Researcher: The target is a bacterial glycosyltransferase family 2 protein: MTEQHPLVSIVIPCYNHAQFVQETIQSVIDQDYENIELIIIDDGSKDNSVEVIQEMIPACEERFVRFEFRYRPNKGLCATLNEALEWCEGEYFSPIASDDILISHKTRKQVCL

The starting antibody Fv, with heavy (HC) and light (LC) chains each numbered sequentially, is: VH: EVQLVESGGNLVQPGGSLRLSCEVSGFDVSIYAMSWVRQAPGQGLEWLSIIRFDGKTKYAESVKDRFTISRPDSKNTLYLQMNSLRAEDTGTYFCARHDQSYLGALDVWGQGTTVTVSS VL: DIQMTQSPSSLSASVGDRVTITCQASQDISYKLNWYQQKPGKAPKLLIYGASNLQTGVSSKFSGSGSGTHFTLTISSLQPEDIATYYCQQSHSHLSSFGGGTKVEIK

Co-folded model of the target and the binder:
């Protein structure tokens, strides 16, 4: 039986970061905090971002308690973050740039205040 | 409200052509992937074609080279051009919208338009 | 191409019965399986997406489960308004495909 911990919503907005976004996703997978939902929204990338994100989907489906990936024409970062917020159900919210990396214990420390 | 309304279904001779229309209201058709799905009388659903928001298209083998899906940006309308029609193309034709999730669900459907290819 | 095998092809059940419909994929499709209801003379309607997620506005008497190659749709208590044909659809491949359908009737 899993102890109940607050749900954390992690959001990755992505635009033209094919060479980085897999490392960003992997760093969220590698968090030592279990109760994570992840949404990735590709904001109309013109590079191979969508394709390389799709390669990570099986790992995301296995790792996260809830997972979503969306891709659609560009609307800008603010619109993308607001769209992700409407999907999120977590008590804590953490947006991460698609070229950024989380240290493995960061999510646990955010929950502990 | 989000709606899809198909039209253009008709009685056609084998070898003939038809163009189906799907009028879209309540959303911008150019930002979604859209599909055509058909159903022969008394039969199941058959996916035919998709057009993505970036304009890329795919077709089921049964209609490849005969059917063309299109979406002119100025009209908020989806089309299916059907050429070289055969008796087995008889059925009800639905347009449907894919949501933007990777799960690819067809979350909005039109009521269908009926095509009869007499033989 | 991914083949979707749906069973049974038809069934009859009494009002209030629990009904289970199965769908099998010819290869692993993860959770990329959607369920649709089509009432006689009507367009299909999305019920379940991603194997188990209930579409907004759909009754919670419908539930989905499964992953990989085997999936089920359950109707917890069959009512006359549930007379319909139910279809599964895989969305794993860009060349999507539907199962053959399951026609549900009341005895």
């Amino acid at each position: 039986m899993t102890e109940q911990h607050p749900l954390v919503s992690i959001v990755i907005p992505c635009y033209n970061h094919a060479q980085f976004v897999q490392e960003t996703i992997q760093s969220v997978i590698d968090q030592d905090y279990e109760n994570i939902e992840l949404i990735i929204i590709d904001d109309g990338s013109k590079d191979n971002s969508v394709e390389v994100i799709q390669e990570m989907i099986p790992a995301c489906e296995e790792r996260f308690v809830r997972f979503e990936f969306r891709y659609r024409p560009n609307k800008g970062l603010c619109a993308t973050l607001n769209e992700a917020l409407e999907w999120c159900e977590g008590e804590y919210f953490s947006p991460i740039a698609s070229d950024d990396i989380l240290i493995s214990h960061k999510t646990r420390k955010q929950v502990c205040l | 409200e989000v709606q899809l309304v198909e039209s253009g279904g008709n009685l056609v001779q084998p070898g003939g052509s038809l163009r189906l229309s799907c009028e879209v209201s309540g959303f911008d058709v150019s930002i979604y992937a859209m599909s055509w799905v058909r159903q022969a009388p008394g039969q199941g659903l058959e996916w035919l074609s998709i057009i993505r928001f970036d304009g890329k298209t795919k077709y089921a083998e049964s209609v490849k080279d005969r059917f063309t899906i299109s979406r002119p940006d100025s009209k908020n309308t989806l089309y299916l051009q059907m050429n070289s029609l055969r008796a087995e193309d008889t059925g009800t034709y639905f347009c449907a919208r894919h949501d933007q999730s990777y799960l690819g669900a067809l979350d909005v459907w039109g009521q269908g338009t009926t095509v009869t290819v007499s033989s | 191409d991914i083949q979707m095998t749906q069973s049974p092809s038809s069934l009859s059940a009494s009002v209030g019965d629990r009904v289970t419909i199965t769908c099998q994929a010819s290869q692993d499709i993860s959770y990329k399986l959607n369920w649709y209801q089509q009432k006689p003379g009507k367009a299909p309607k999305l019920l379940i997406y991603g194997a188990s997620n209930l579409q907004t506005g759909v009754s919670s008497k419908f539930s989905g489960s499964g992953s990989g190659t085997h999936f089920t749709l359950t109707i917890s208590s069959l009512q006359p308004e549930d007379i319909a044909t139910y279809y599964c659809q895989q969305s794993h491949s860009h060349l999507s495909s539907f199962g053959g359908g399951t026609k549900v009737e009341i005895k």

Modeller: All structures and binding outcomes here are computed, and none has been checked by experiment.

Researcher: What comes of R to F at HC position 52 with N to R at LC position 53? Neither original residue has a steady target contact.

Modeller: Predicted binding is about the same, so the parent sequence stays. LC R53 rests against target R66, while HC F52 makes no lasting contact. The pose shifts: HC Y102 gains packing on target V50, Q54 and Y71 but loses I57 and its hydrogen bond to E61. Gains and losses may cancel.

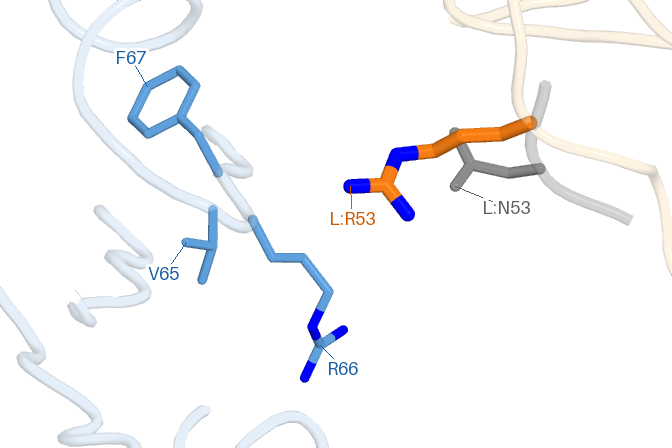
N to R at LC position 53 near target V65, R66 and F67, with the old side chain gray, the new orange and target residues blue. These views use one predicted model apiece and draw its polar contacts as dashes; some don't hold up in repeat predictions, and the text doesn't count them.

Researcher: What about I to V at HC position 31 and Y to R at HC position 102? I31, in CDR-H1, touches target P73. Y102, in CDR-H3, lies against target I57, E61 and F67 through F69, hydrogen bonding to E61 and, backbone to backbone, to F69.

Modeller: This variant is predicted to weaken binding sharply, and it has no reliable placement on the target. Arginine probably replaces an aromatic ring poorly on this partly hydrophobic patch, though V31 could contribute.

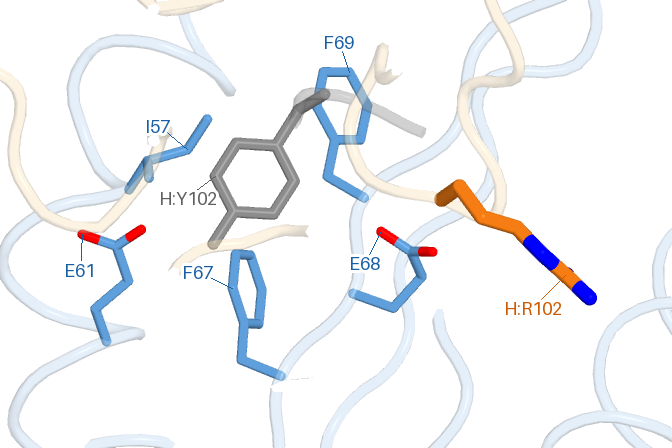
Y to R at HC position 102, overlaid on the parent pose beside target I57, E61 and F67 through F69.

Researcher: Take three HC edits: I to E at position 31, F to N at 53 and K to V at 56. I31 contacts target P73, F53 in CDR-H2 covers target Y71, R72 and P73, and K56 has no stable partner.

Modeller: Together they are predicted to impair binding severely, leaving the pose uncertain. Small, polar asparagine plausibly cannot supply the packing of F53, but no edit is isolated.

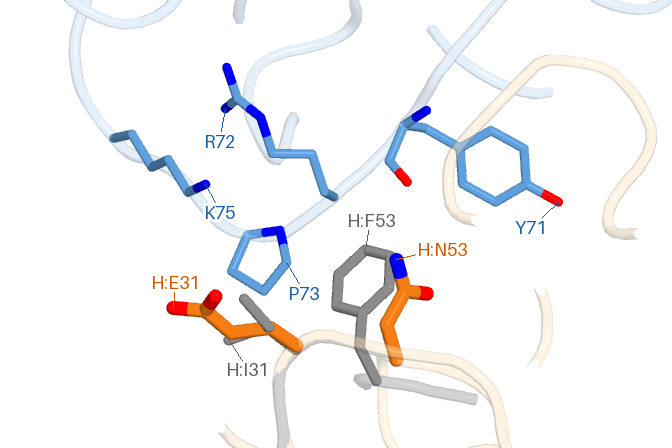
F to N at HC position 53 and I to E at 31, overlaid on the parent pose near target Y71, R72 and P73.

Researcher: Suppose Y to R at HC position 102 comes with Q to W at HC position 100 and K to N at LC position 32. Q100 has a backbone hydrogen bond with target Y71 and leans on R72, while K32 grazes target I57 and E61.

Modeller: Binding is predicted to weaken greatly, with no dependable pose. Losing the HC Y102 ring is again a likely cause, so this says little about the other edits.

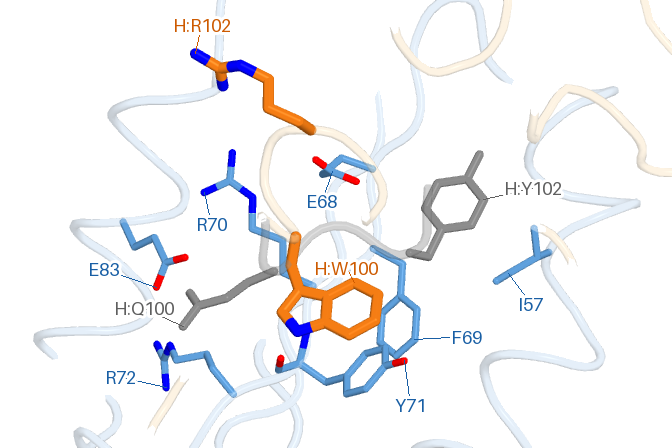
Q to W at HC position 100 and Y to R at 102, overlaid on the parent pose near target I57 and E68 through R72.

Researcher: And S to D at HC position 30 with Y to A at LC position 31? The serine just brushes target P73, and the tyrosine target E61.

Modeller: The pair is predicted to impair binding heavily, and no clear pose emerges. Such faint original contacts do not explain the loss.

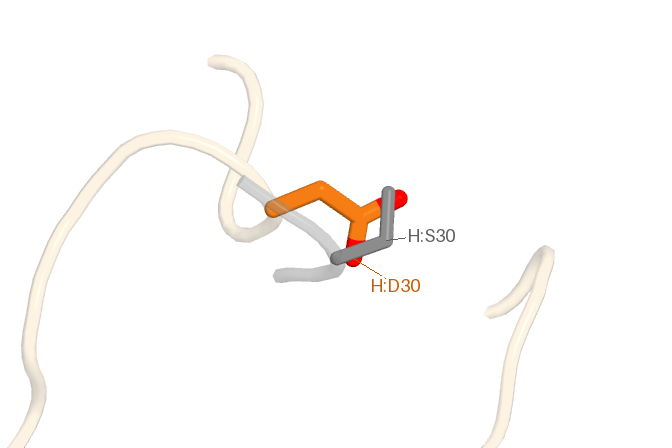
S to D at HC position 30, with no target residue near enough to draw.

Researcher: In the HC, how do Y to F at position 32, D to E at 54 and K to P at 56 fare? None of the originals contacts the target steadily.

Modeller: They are predicted to weaken binding drastically, and the placement is unresolved. Contacts offer no explanation, although proline restricts the backbone and might distort CDR-H2.

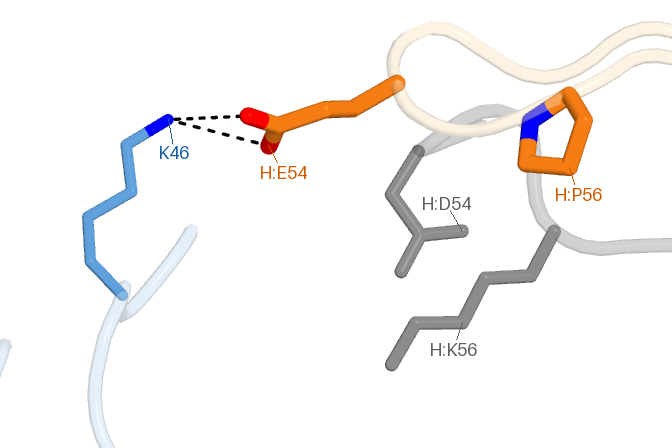
D to E at HC position 54 and K to P at 56, near target K46.

Researcher: Consider S to G at HC position 101 and S to N at LC position 30. These serines hydrogen bond to target E68 and E61, respectively.

Modeller: This combination is predicted to impair binding greatly and yields no trustworthy pose. Glycine removes the hydroxyl available to target E68 and may loosen CDR-H3, though the LC edit could also matter.

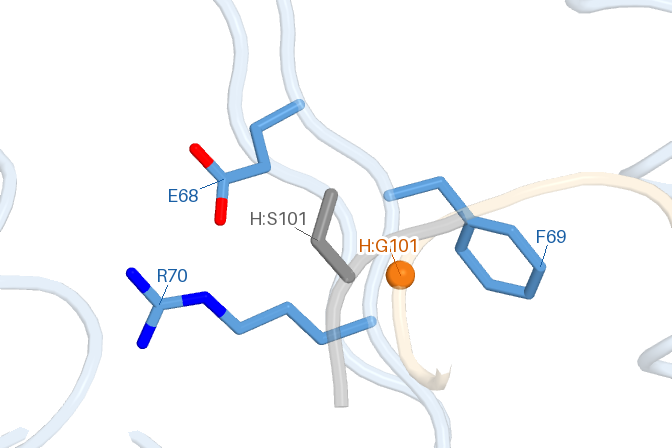
S to G at HC position 101, beside target E68, F69 and R70.

Researcher: What follows from D to T at HC position 99 and K to R at LC position 32? D99 has no regular target contact, and K32, in CDR-L1, only skims target I57 and E61.

Modeller: The variant is predicted to strengthen binding greatly and becomes the parent sequence. LC R32 packs against target E61 and forms a salt bridge with it, perhaps because arginine's broad, charged tip reaches the carboxylate better. HC T99 stays without a steady contact, but removing a negative charge near an acidic surface may help too.

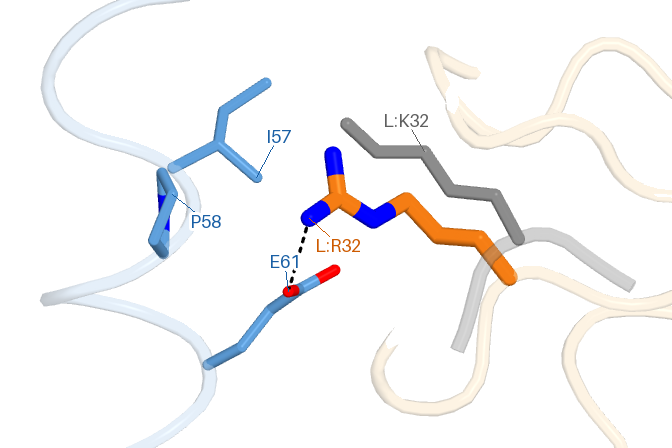
K to R at LC position 32, beside target I57, P58 and E61.

Researcher: What about Y to K at LC position 31 and N to R at LC position 53? Y31 now rests on target E61, while N53 has no steady partner.

Modeller: Predicted binding is essentially unchanged, and neither edit is kept. K31 and R53 only graze target E61 and R66, respectively. LC H94 gains a hydrogen bond to target Y71, possibly offsetting the loss of a salt bridge that the parent sequence makes between HC K56 and target E51.

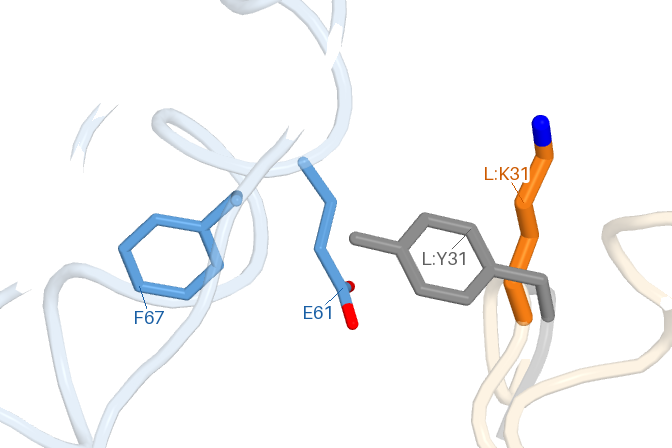
Y to K at LC position 31, near target E61 and F67.

Researcher: How about Y to N at HC position 102 with S to Y at LC position 30? Both originals hydrogen bond to target E61, and Y102 also packs between the target's helix and strand.

Modeller: These are predicted to weaken binding severely, without a credible pose. Asparagine can hydrogen bond but is probably too small to fill the tyrosine's place, and LC Y30 may add crowding.

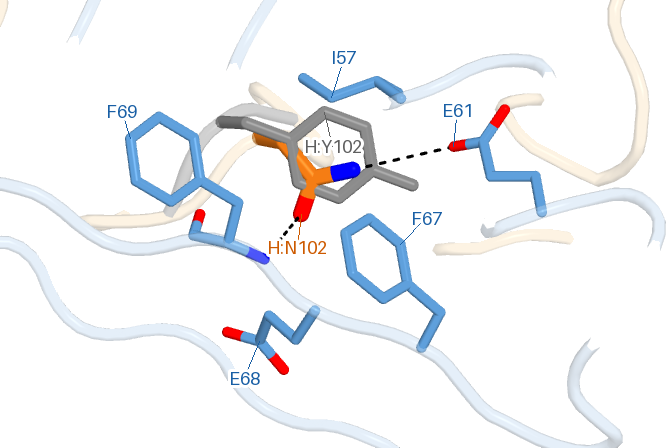
Y to N at HC position 102, beside target I57, E61 and F67 through F69.

Researcher: Take I to D at HC position 31, K to Y at HC position 58 and Y to K at LC position 31. I31 sits on target P73, K58 lacks a steady contact, and Y31 lies against target E61.

Modeller: The trio is predicted to improve binding and enters the parent sequence. HC D31 still touches target P73, while HC Y58 and LC K31 make no lasting contact. The salt bridges from HC K56 to target E51 and LC R32 to target E61 both disappear, so the contacts leave the gain unexplained.

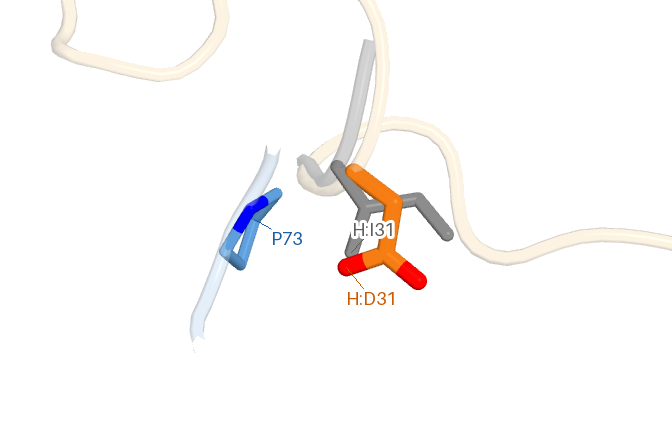
I to D at HC position 31, beside target P73.

Researcher: What happens with G to K at HC position 104 and S to G at LC position 30? G104 has no stable target contact, and S30 hydrogen bonds to target E61.

Modeller: This pair is predicted to strengthen binding, and both edits carry forward. HC K104 brushes target Y71, and LC G30 only skims target E61. However, LC K31 gains a backbone hydrogen bond to that glutamate, and LC R32 recovers its salt bridge. Glycine may let CDR-L1 settle more favorably, though its effect is not separated from the lysine's.

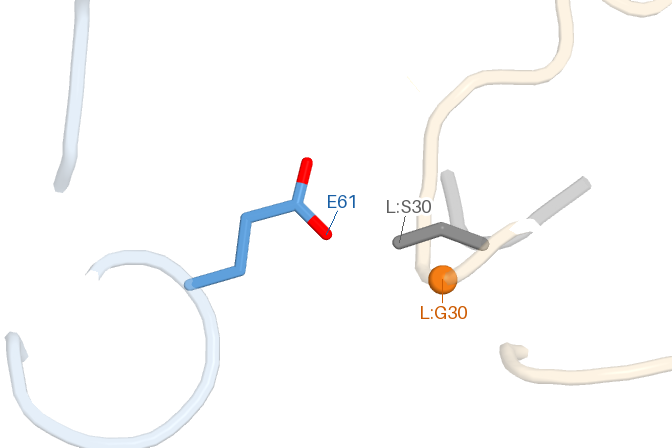
S to G at LC position 30, beside target E61.

Researcher: And D to L at HC position 31 with Y to L at HC position 102? D31 touches target P73, while Y102 contacts target I57, E61, F67 and F69.

Modeller: The variant is predicted to impair binding sharply, with no settled pose. Leucine lacks the flat ring and hydroxyl, suggesting that hydrophobicity alone is insufficient at 102, although L31 may share responsibility.

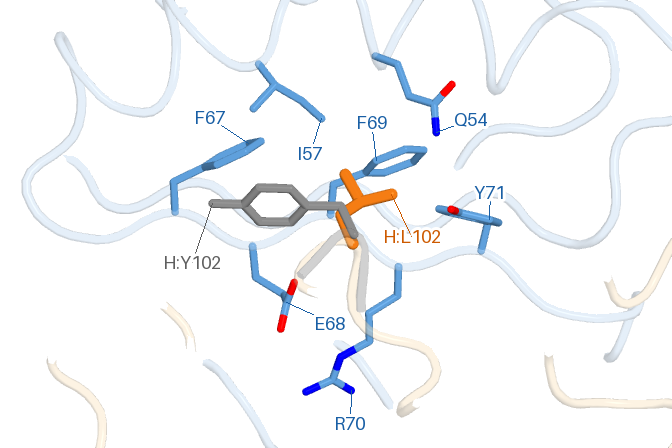
Y to L at HC position 102, overlaid on the parent pose near target Q54, I57 and F67 through Y71.

Researcher: What of Y to I at HC position 102, with those same original contacts, and G to Q at LC position 30, where glycine grazes target E61?

Modeller: Binding is again predicted to weaken greatly, and the placement is unreliable. Isoleucine likewise offers neither ring nor hydroxyl, and glutamine might undo the CDR-L1 arrangement.

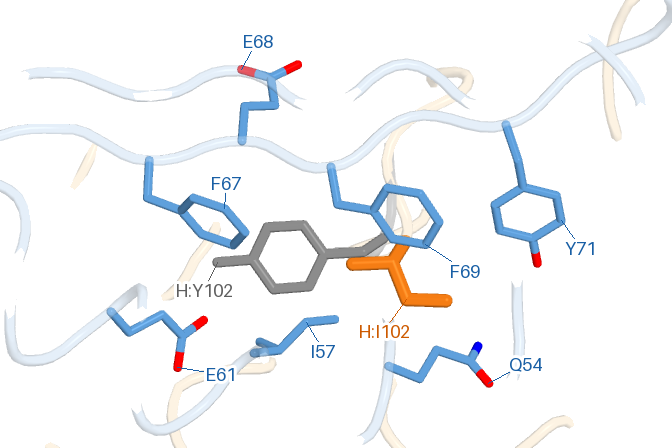
Y to I at HC position 102, near target I57, E61, F67 and F69.

Researcher: Consider K to Q at HC position 56 and K to N at LC position 31. In the current parent sequence, K56 again forms a salt bridge with target E51, and K31 has its backbone hydrogen bond to target E61.

Modeller: They are predicted to weaken binding and are not kept. HC Q56 loses target E51, though LC N31 hydrogen bonds to target E61. HC Y102 also loses packing on target E61, and LC R32 on target I57. Removing positive charges facing glutamates plausibly contributes.

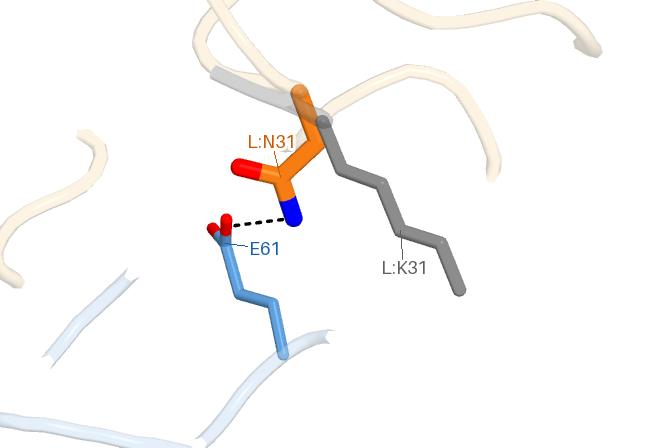
K to N at LC position 31, beside target E61.

Researcher: Which design is best overall, and what does this target want?

Modeller: The best carries HC D31, Y58, T99 and K104 with LC G30, K31 and R32. It has a confidently modelled interface and is predicted to bind far more strongly than the start: VH: EVQLVESGGNLVQPGGSLRLSCEVSGFDVSDYAMSWVRQAPGQGLEWLSIIRFDGKTYYAESVKDRFTISRPDSKNTLYLQMNSLRAEDTGTYFCARHTQSYLKALDVWGQGTTVTVSS VL: DIQMTQSPSSLSASVGDRVTITCQASQDIGKRLNWYQQKPGKAPKLLIYGASNLQTGVSSKFSGSGSGTHFTLTISSLQPEDIATYYCQQSHSHLSSFGGGTKVEIK

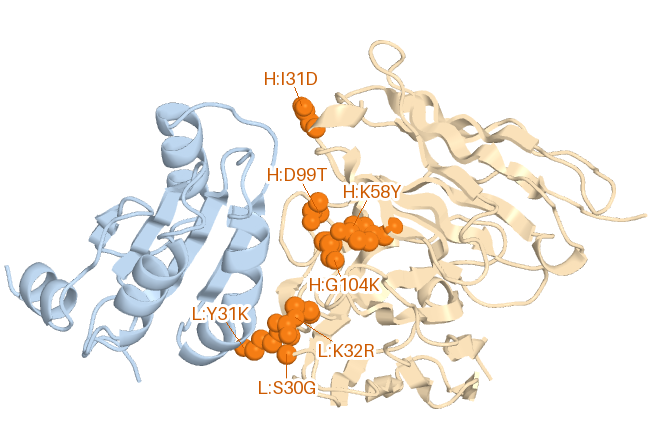
The final complex, with the target pale blue, the binder pale orange and side chains differing from the start as orange spheres.

The predictions favor tyrosine at HC position 102, packing on target I57, E61, F67 and F69 and hydrogen bonding to E61. CDR-H3 runs along the target strand, with backbone bonds from Y102 to target F69 and Q100 to target Y71, while the S101 hydroxyl suits target E68. Aromatic HC F53 covers target Y71 through P73, and HC position 31 can reach P73 without being hydrophobic.

They also favor positive side chains facing the target's helical glutamates: LC R32 at E61, supported by neighboring G30 and K31, and HC K56 at E51. They discourage replacing HC Y102 with arginine, asparagine, leucine or isoleucine and, more tentatively, shrinking HC F53 or S101 or putting proline at HC position 56. Because every variant combines edits, these single-position preferences remain inferences.